User: An aspartate in one of the target's loops stands out, cradled by a nanobody's CDR2. The target is an AMP-binding enzyme C-terminal domain-containing protein from Actinomycetota.

Target sequence: MYIRGGYNVYPIEVENHLGQHELVDRVAVTGSAAPVLGEIGVAFVVPADAANPPTLEQLRAWCNERLASYKAPDALVLLDELPLTAMSKIDKRALAPAAAEAEKAWER

Starting nanobody: EVQLVESGGGLVQAGGSLGLSCSASGLIFSLYIMGWYRQAPGKQREFVARIWPGGTTVYADTVKGRFTISRDNAKNTVYLQMNSLKPEDTAVYYCSSFLVPDIDYWGQGTLVTVSS

The two are predicted to dock like this:
């Protein structure tokens, strides 16, 4: 869970919805500290086709179809693989440096 | 400040080979998608090759089988090995990087001239 502008956002809800998009193979969502909002949502996406990755606009529109607007991710990071723990689960701690870079780029 | 610096450009005869490199600073290199683009005189900049953080590569159809992109994360450097060069490959070659779509960093470019 992260808090965006006073709203609770649950990453698993956003991940489950984003994972249904035809351009998305794998996804992880995390909060990143940001001015004003407190936290922003960062979506880490492995595209279904590396030659045709999704845009942030496409993914936000997809979220807005079924989720409240504040739940749509604020930034998108494209990867060809997600980091895994020894238990073969997504290692969200390993994503923290990329989340921070995405937040700096989002502020621009 | 992010800086991308290309090197290795020059004059080469058709059928020859040339290797380009791009040194990156001011970013966490291992997180970025790195790429090469080129712009011939009077033409728009066009995609050449891209390498993802995990090593996945994508090539333009016009260069497949002749060009190889690679990266060395320890040296913050991306490379483009160009073989079987043709006069049509003459262009300024630009290194690029991005982590977030629509926010790109670019080098100043290095000139490659392929004579017939």
């Amino acid at each position: 869970m992260y808090i965006r502008g006073g709203y609770n956002v649950y990453p698993i809800e956003v991940e489950n919805h984003l994972g249904q998009h035809e351009l998305v193979d794998r996804v992880a969502v995390t909060g990143s500290a940001a001015p004003v909002l407190g936290e922003i949502g960062v979506a880490f996406v492995v595209p279904a086709d590396a030659a045709n990755p999704p845009t942030l606009e496409q993914l936000r529109a997809w979220c807005n179809e079924r989720l409240a607007s504040y739940k749509a991710p604020d930034a998108l990071v494209l990867l060809d693989e997600l980091p895994l723990t020894a238990m073969s689960k997504i290692d969200k701690r390993a994503l923290a440096p990329a989340a921070a870079e995405a937040e700096k780029a989002w502020e621009r | 400040e992010v800086q991308l610096v290309e090197s290795g450009g020059g004059l080469v005869q058709a059928g020859g080979s040339l290797g380009l490199s791009c040194s990156a600073s001011g970013l966490i290199f291992s997180l970025y998608i790195m790429g090469w683009y080129r712009q011939a005189p009077g033409k728009q900049r066009e995609f050449v090759a891209r390498i993802w953080p995990g090593g996945t590569t994508v090539y333009a159809d016009t260069v497949k089988g002749r060009f190889t992109i690679s990266r060395d994360n320890a040296k913050n450097t991306v490379y483009l090995q160009m073989n079987s060069l043709k006069p049509e490959d003459t262009a300024v070659y630009y290194c690029s990087s991005f982590l977030v779509p629509d926010i790109d960093y670019w080098g100043q470019g290095t000139l490659v001239t392929v004579s017939s």

How do they meet?

Advisor: Structures and effects here are all computed, with each effect judged from a model of the interface rather than measured. Numbering runs sequentially along each chain. That aspartate is the target's D80. The binder's CDR1 and CDR3 cover the target's strand around L76–L78 and its helix around P97–A105.

User: What does the first round, L99I in the binder's CDR3, do?

Advisor: It is expected to enhance affinity. Leucine touches the target's V77 and E101; isoleucine also reaches A98 and A102, and its backbone hydrogen-bonds to that of L78. Branching near the backbone may suit this spot between strand and helix. L99I enters the working design.

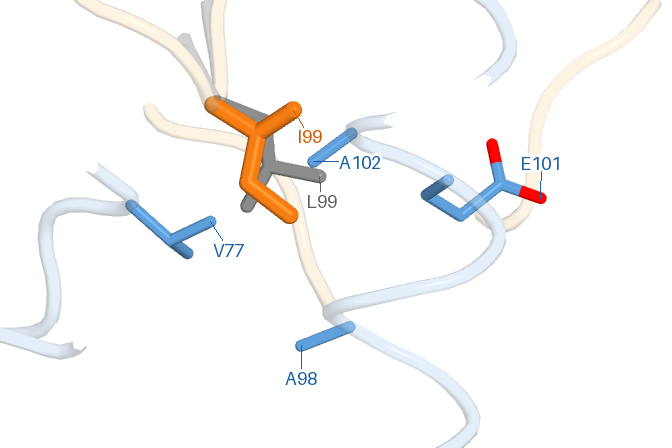
L99I near the target's V77, A98, E101 and A102, with the old side chain gray, the new orange and target residues blue. Each close-up shows one of several predicted models, with close polar atoms joined by dashes; the text goes by what most predictions agree on, which may be fewer bonds.

User: And V100I, next door?

Advisor: Predicted affinity is about the same. Valine touches the target's A102, and isoleucine adds L76 and A105, but the extra nonpolar contact brings no evident benefit. Valine stays.

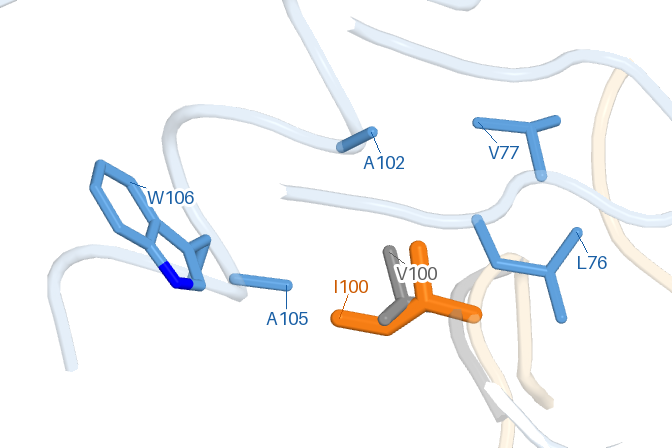
V100I beside the target's L76, A102 and A105.

User: What about L31S in CDR1?

Advisor: Predicted affinity is far lower. Leucine rests against the target's P97, whereas the serine variant has no reliable placement. A small polar group probably cannot cover that nonpolar ring, so leucine remains.

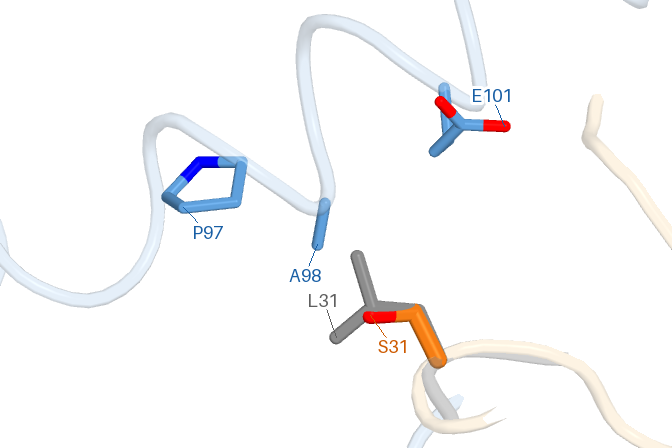
L31S laid onto the earlier pose, near the target's P97, A98 and E101.

User: How does I103N in CDR3 fare?

Advisor: This change is expected to enhance affinity and is carried forward. Isoleucine touches the target's A105 and R108, while asparagine keeps only A105; the binder's I33 also gains contact with the target's L78. A polar group may be more comfortable near arginine, though these contacts do not clearly explain the gain.

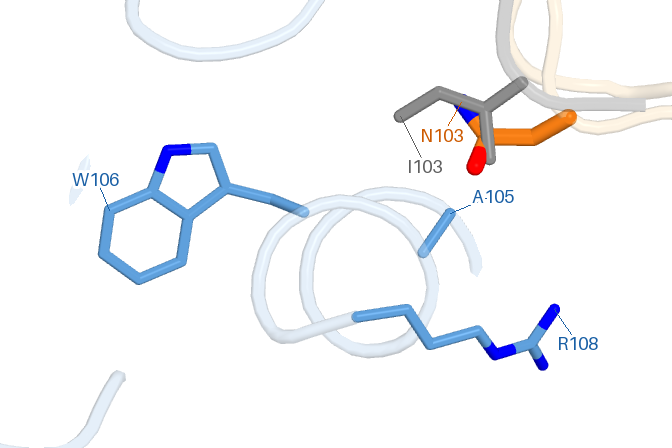
I103N with the target's A105, W106 and R108.

User: Suppose I33Q+W52Y, spanning CDR1 and CDR2?

Advisor: Predicted affinity is higher, and both join the working design. Glutamine replaces a nonpolar contact with the target's L78 by a hydrogen bond to its backbone. Tyrosine preserves tryptophan's contacts with the target's P47, A50 and L78–D80, adding a hydrogen bond to A50's backbone. Satisfying exposed backbone groups may help, but neither change can take the credit alone.

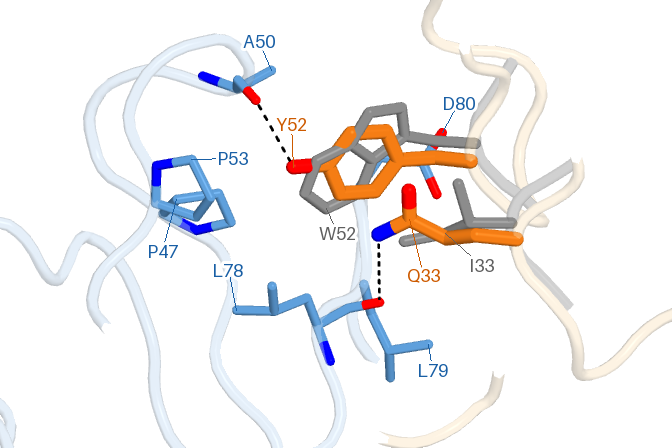
I33Q+W52Y among the target's P47, A50 and L78–D80.

User: What comes of G54I+V58S in CDR2?

Advisor: The pair is expected to reduce affinity sharply and is dropped. Originally, glycine's backbone bonds to the target's D80 and valine lies against A50 and A51. The variant cannot be placed with confidence; a crowded loop, lost nonpolar contact or both could be responsible.

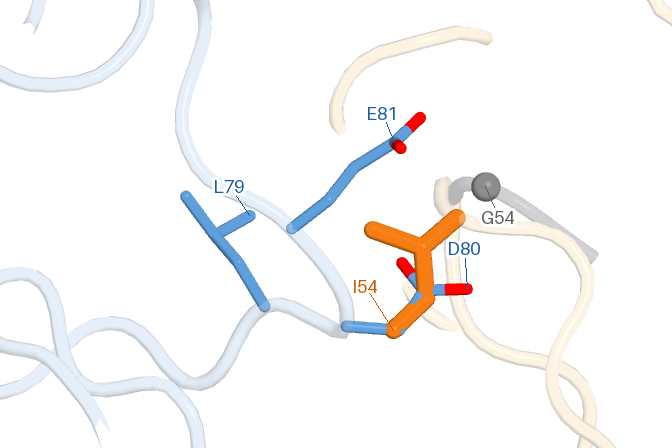
G54I laid onto the earlier pose, by the target's L79, D80 and E81.

User: And G54E alone?

Advisor: Again predicted affinity is far lower, with no dependable binding position. Glutamate would bring negative charge toward the target's D80 and E81. Since the isoleucine variant also suffers, the loop may simply need glycine's compactness and flexibility to bond with D80. Glycine stays.

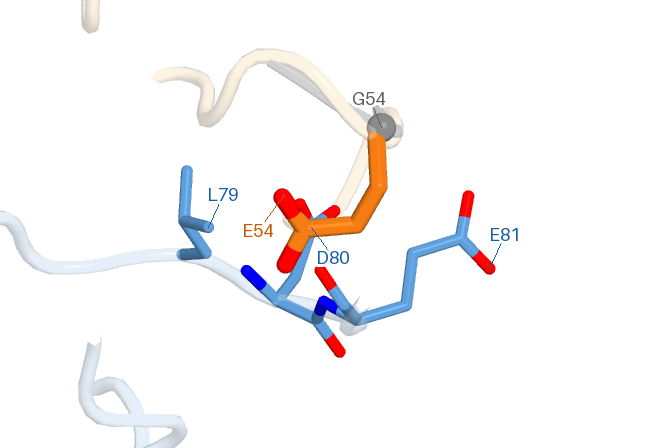
G54E overlaid on the earlier pose, near the target's D80 and E81.

User: What happens with Q33R+G55A?

Advisor: Expected affinity falls steeply, so neither is kept. The binder shifts: position 33 leaves the target's L78, and arginine forms a salt bridge with D25, close to the like-charged R26. Alanine loses glycine's backbone bond to the target's D80 and finds no stable partner. Either change could disrupt the original fit.

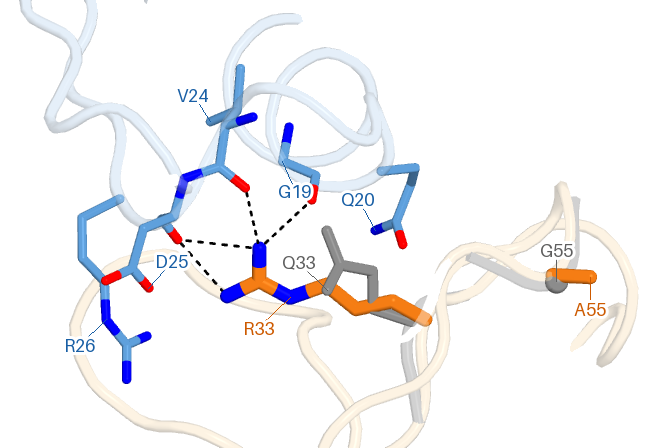
Q33R+G55A near the target's G19, Q20 and V24–R26, with the old binder laid onto the new pose.

User: Back in CDR1, what about L31E?

Advisor: It is expected to reduce affinity greatly and is discarded. Leucine's contacts with the target's P97 and A98 give way to a salt bridge with R66 in a different pose. Together with serine, this suggests the position needs a nonpolar side chain.

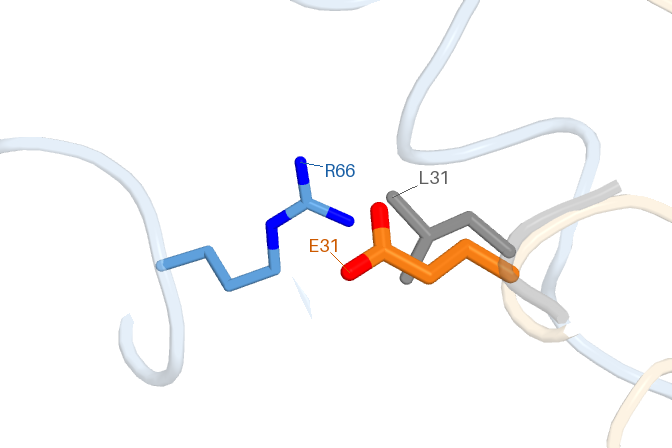
L31E and the target's R66, with the old binder laid onto the new pose.

User: How about P101V+N103L in CDR3?

Advisor: Predicted affinity barely moves, and the working design stands. Valine keeps proline's contacts with the target's L76 and L78 and adds a backbone bond to L76. Asparagine, which in the current model hydrogen-bonds to the target's R108 and A105 backbone, yields to a leucine touching W106 and bonding to R108 through its backbone. Gains and losses may cancel.

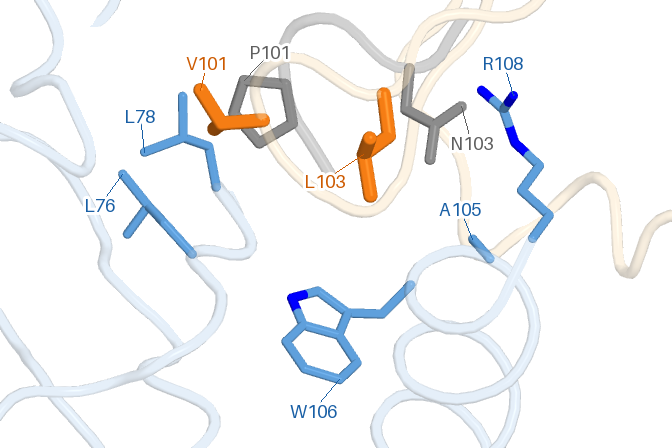
P101V+N103L alongside the target's L76, L78, A105, W106 and R108.

User: What does I99F do?

Advisor: Predicted affinity is much lower, so isoleucine remains. Phenylalanine retains the target's V77, A98 and E101 and adds A102, but the binder's L31, V100 and P101 each lose a contact. The bulky ring seems to push its neighbors off the surface.

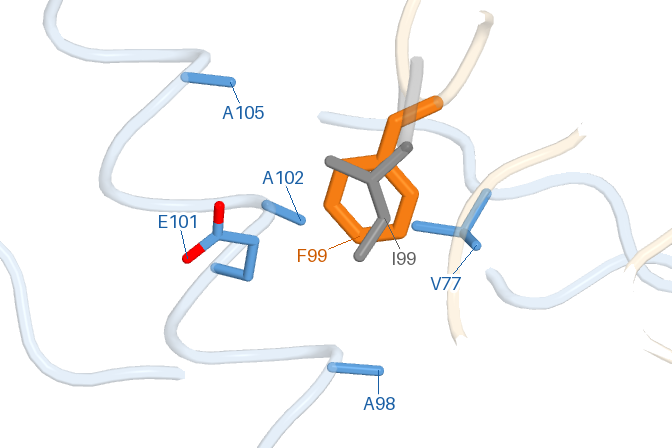
I99F facing the target's V77, A98, E101 and A102.

User: And Y32W in CDR1?

Advisor: A large drop in affinity is predicted. Tyrosine hydrogen-bonds to the target's E101; tryptophan lies against V77, E101 and A102 without that bond. Covering a carboxylate while removing its partner is probably costly. Tyrosine stays.

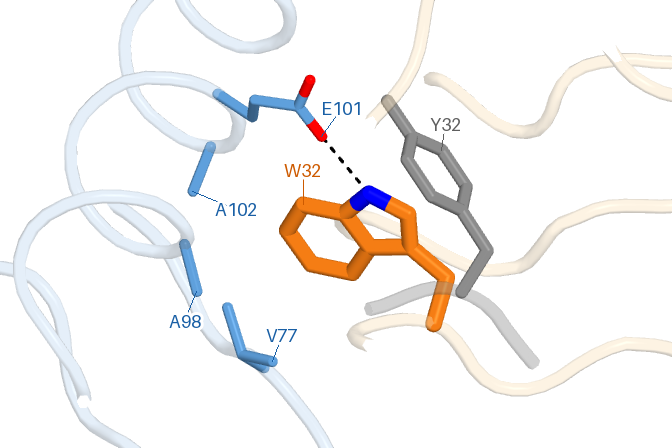
Y32W with the target's V77, A98, E101 and A102.

User: What follows from Y32F+Y52K?

Advisor: Together they are expected to reduce affinity severely and are set aside. No trustworthy pose emerges. Phenylalanine lacks the hydroxyl for the target's E101, and lysine removes the ring covering P47, A50 and L78–D80. Their separate costs are unknown.

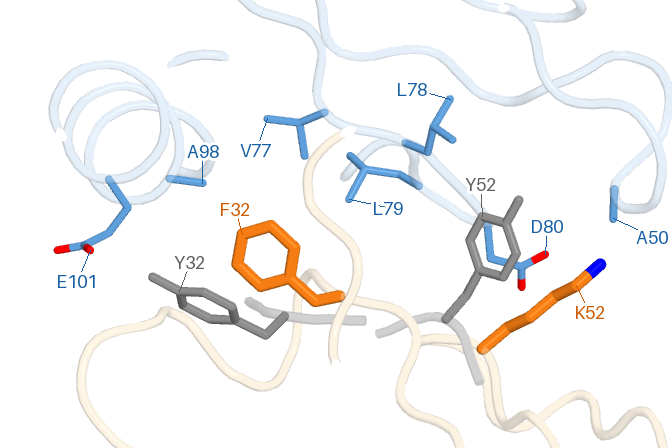
Y32F+Y52K near the target's A50, L78–D80 and E101.

User: What about Y52F by itself?

Advisor: Predicted affinity is essentially unchanged. Phenylalanine touches the same target residues but loses the bond to A50's backbone, suggesting that the ring matters more than the hydroxyl. The working design keeps tyrosine.

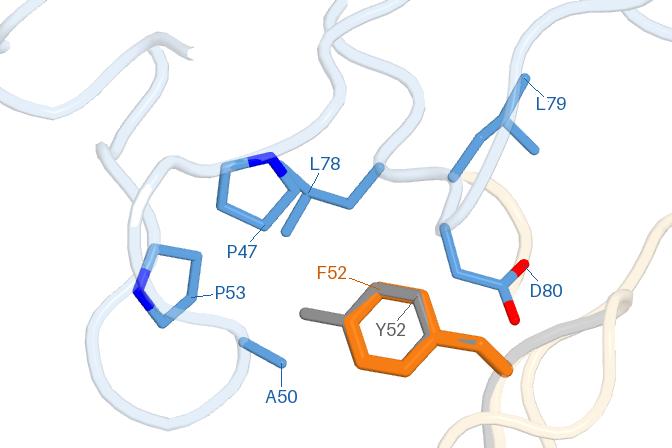
Y52F against the target's P47, A50 and L78–D80.

User: And Y105G in CDR3?

Advisor: Expected affinity is far lower, so it is not adopted. Tyrosine leans on the target's R108 and hydrogen-bonds to it. Glycine makes no lasting contact, and the binder's N103 loses its own bond to R108. The ring may hold that flexible arginine in place.

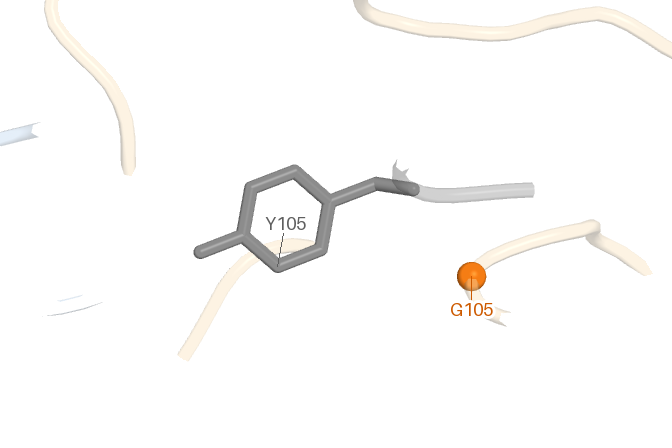
Y105G, with the old binder laid onto the new pose and no target residue close enough to draw.

User: How does N103H compare?

Advisor: Predicted affinity stays about level. Histidine touches the target's A105 and bonds to R108 through its backbone, apparently an adequate substitute for asparagine's hydrogen bonds to those residues. Asparagine is retained.

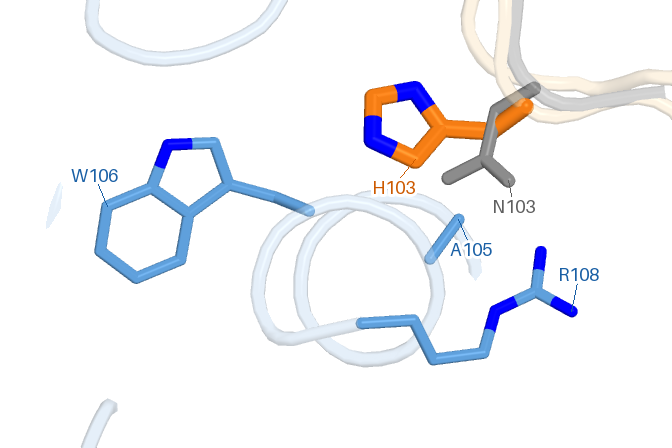
N103H beside the target's A105, W106 and R108.

User: What about I99L+N103L?

Advisor: The pair is expected to reduce affinity and is not kept. L99 loses the target's A98, L103 touches A105 without asparagine's hydrogen bonds, and the binder's P101 loses the target's L76 and L78. The first round makes the return to L99 a plausible cause, but neither change is isolated here.

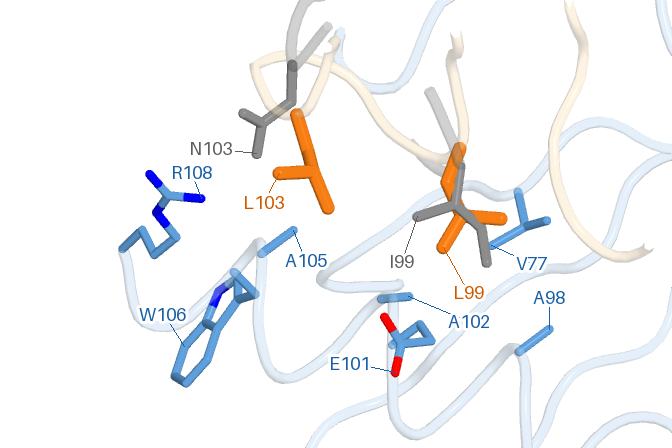
I99L+N103L near the target's V77, A98, E101, A105 and R108.

User: Which design comes out best, and what does this target want?

Advisor: The best carries I33Q+W52Y+L99I+I103N, with a confidently modelled interface and much higher predicted affinity than the start.

Final sequence: EVQLVESGGGLVQAGGSLGLSCSASGLIFSLYQMGWYRQAPGKQREFVARIYPGGTTVYADTVKGRFTISRDNAKNTVYLQMNSLKPEDTAVYYCSSFIVPDNDYWGQGTLVTVSS

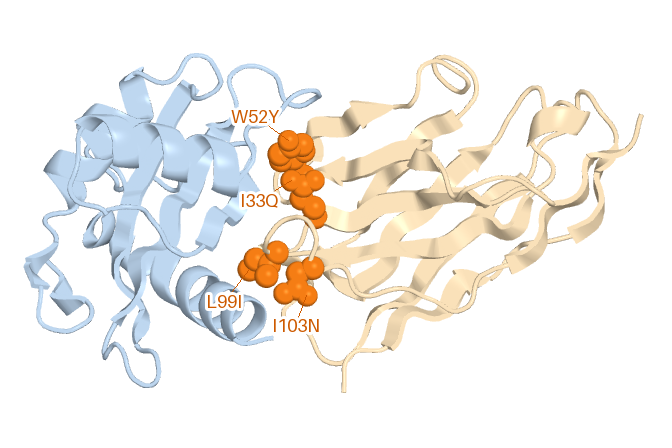
The final complex, with the target pale blue, the binder pale orange and side chains differing from the start as orange spheres.

The predictions favor a snug nonpolar center: the binder's L31 against the target's P97 and A98, and I99 between its strand and helix, with V100 and P101 alongside. Position 52 suits an aromatic ring, tyrosine or phenylalanine alike.

Around these, they favor specific polar partners: the binder's Y32 for the target's E101, Y105 for R108, and the G54–G55–T56 loop for D80. The binder's Q33 bonds to the target's L78 backbone, though its individual benefit is untested. Position 103 is more forgiving, with asparagine or histidine both suitable.

They disfavor polar residues at binder position 31, large rings such as tryptophan at 32 or phenylalanine at 99, replacing G54, and removing Y105's side chain. Extra contacts or a salt bridge elsewhere do not ensure higher predicted affinity when the existing fit is disturbed.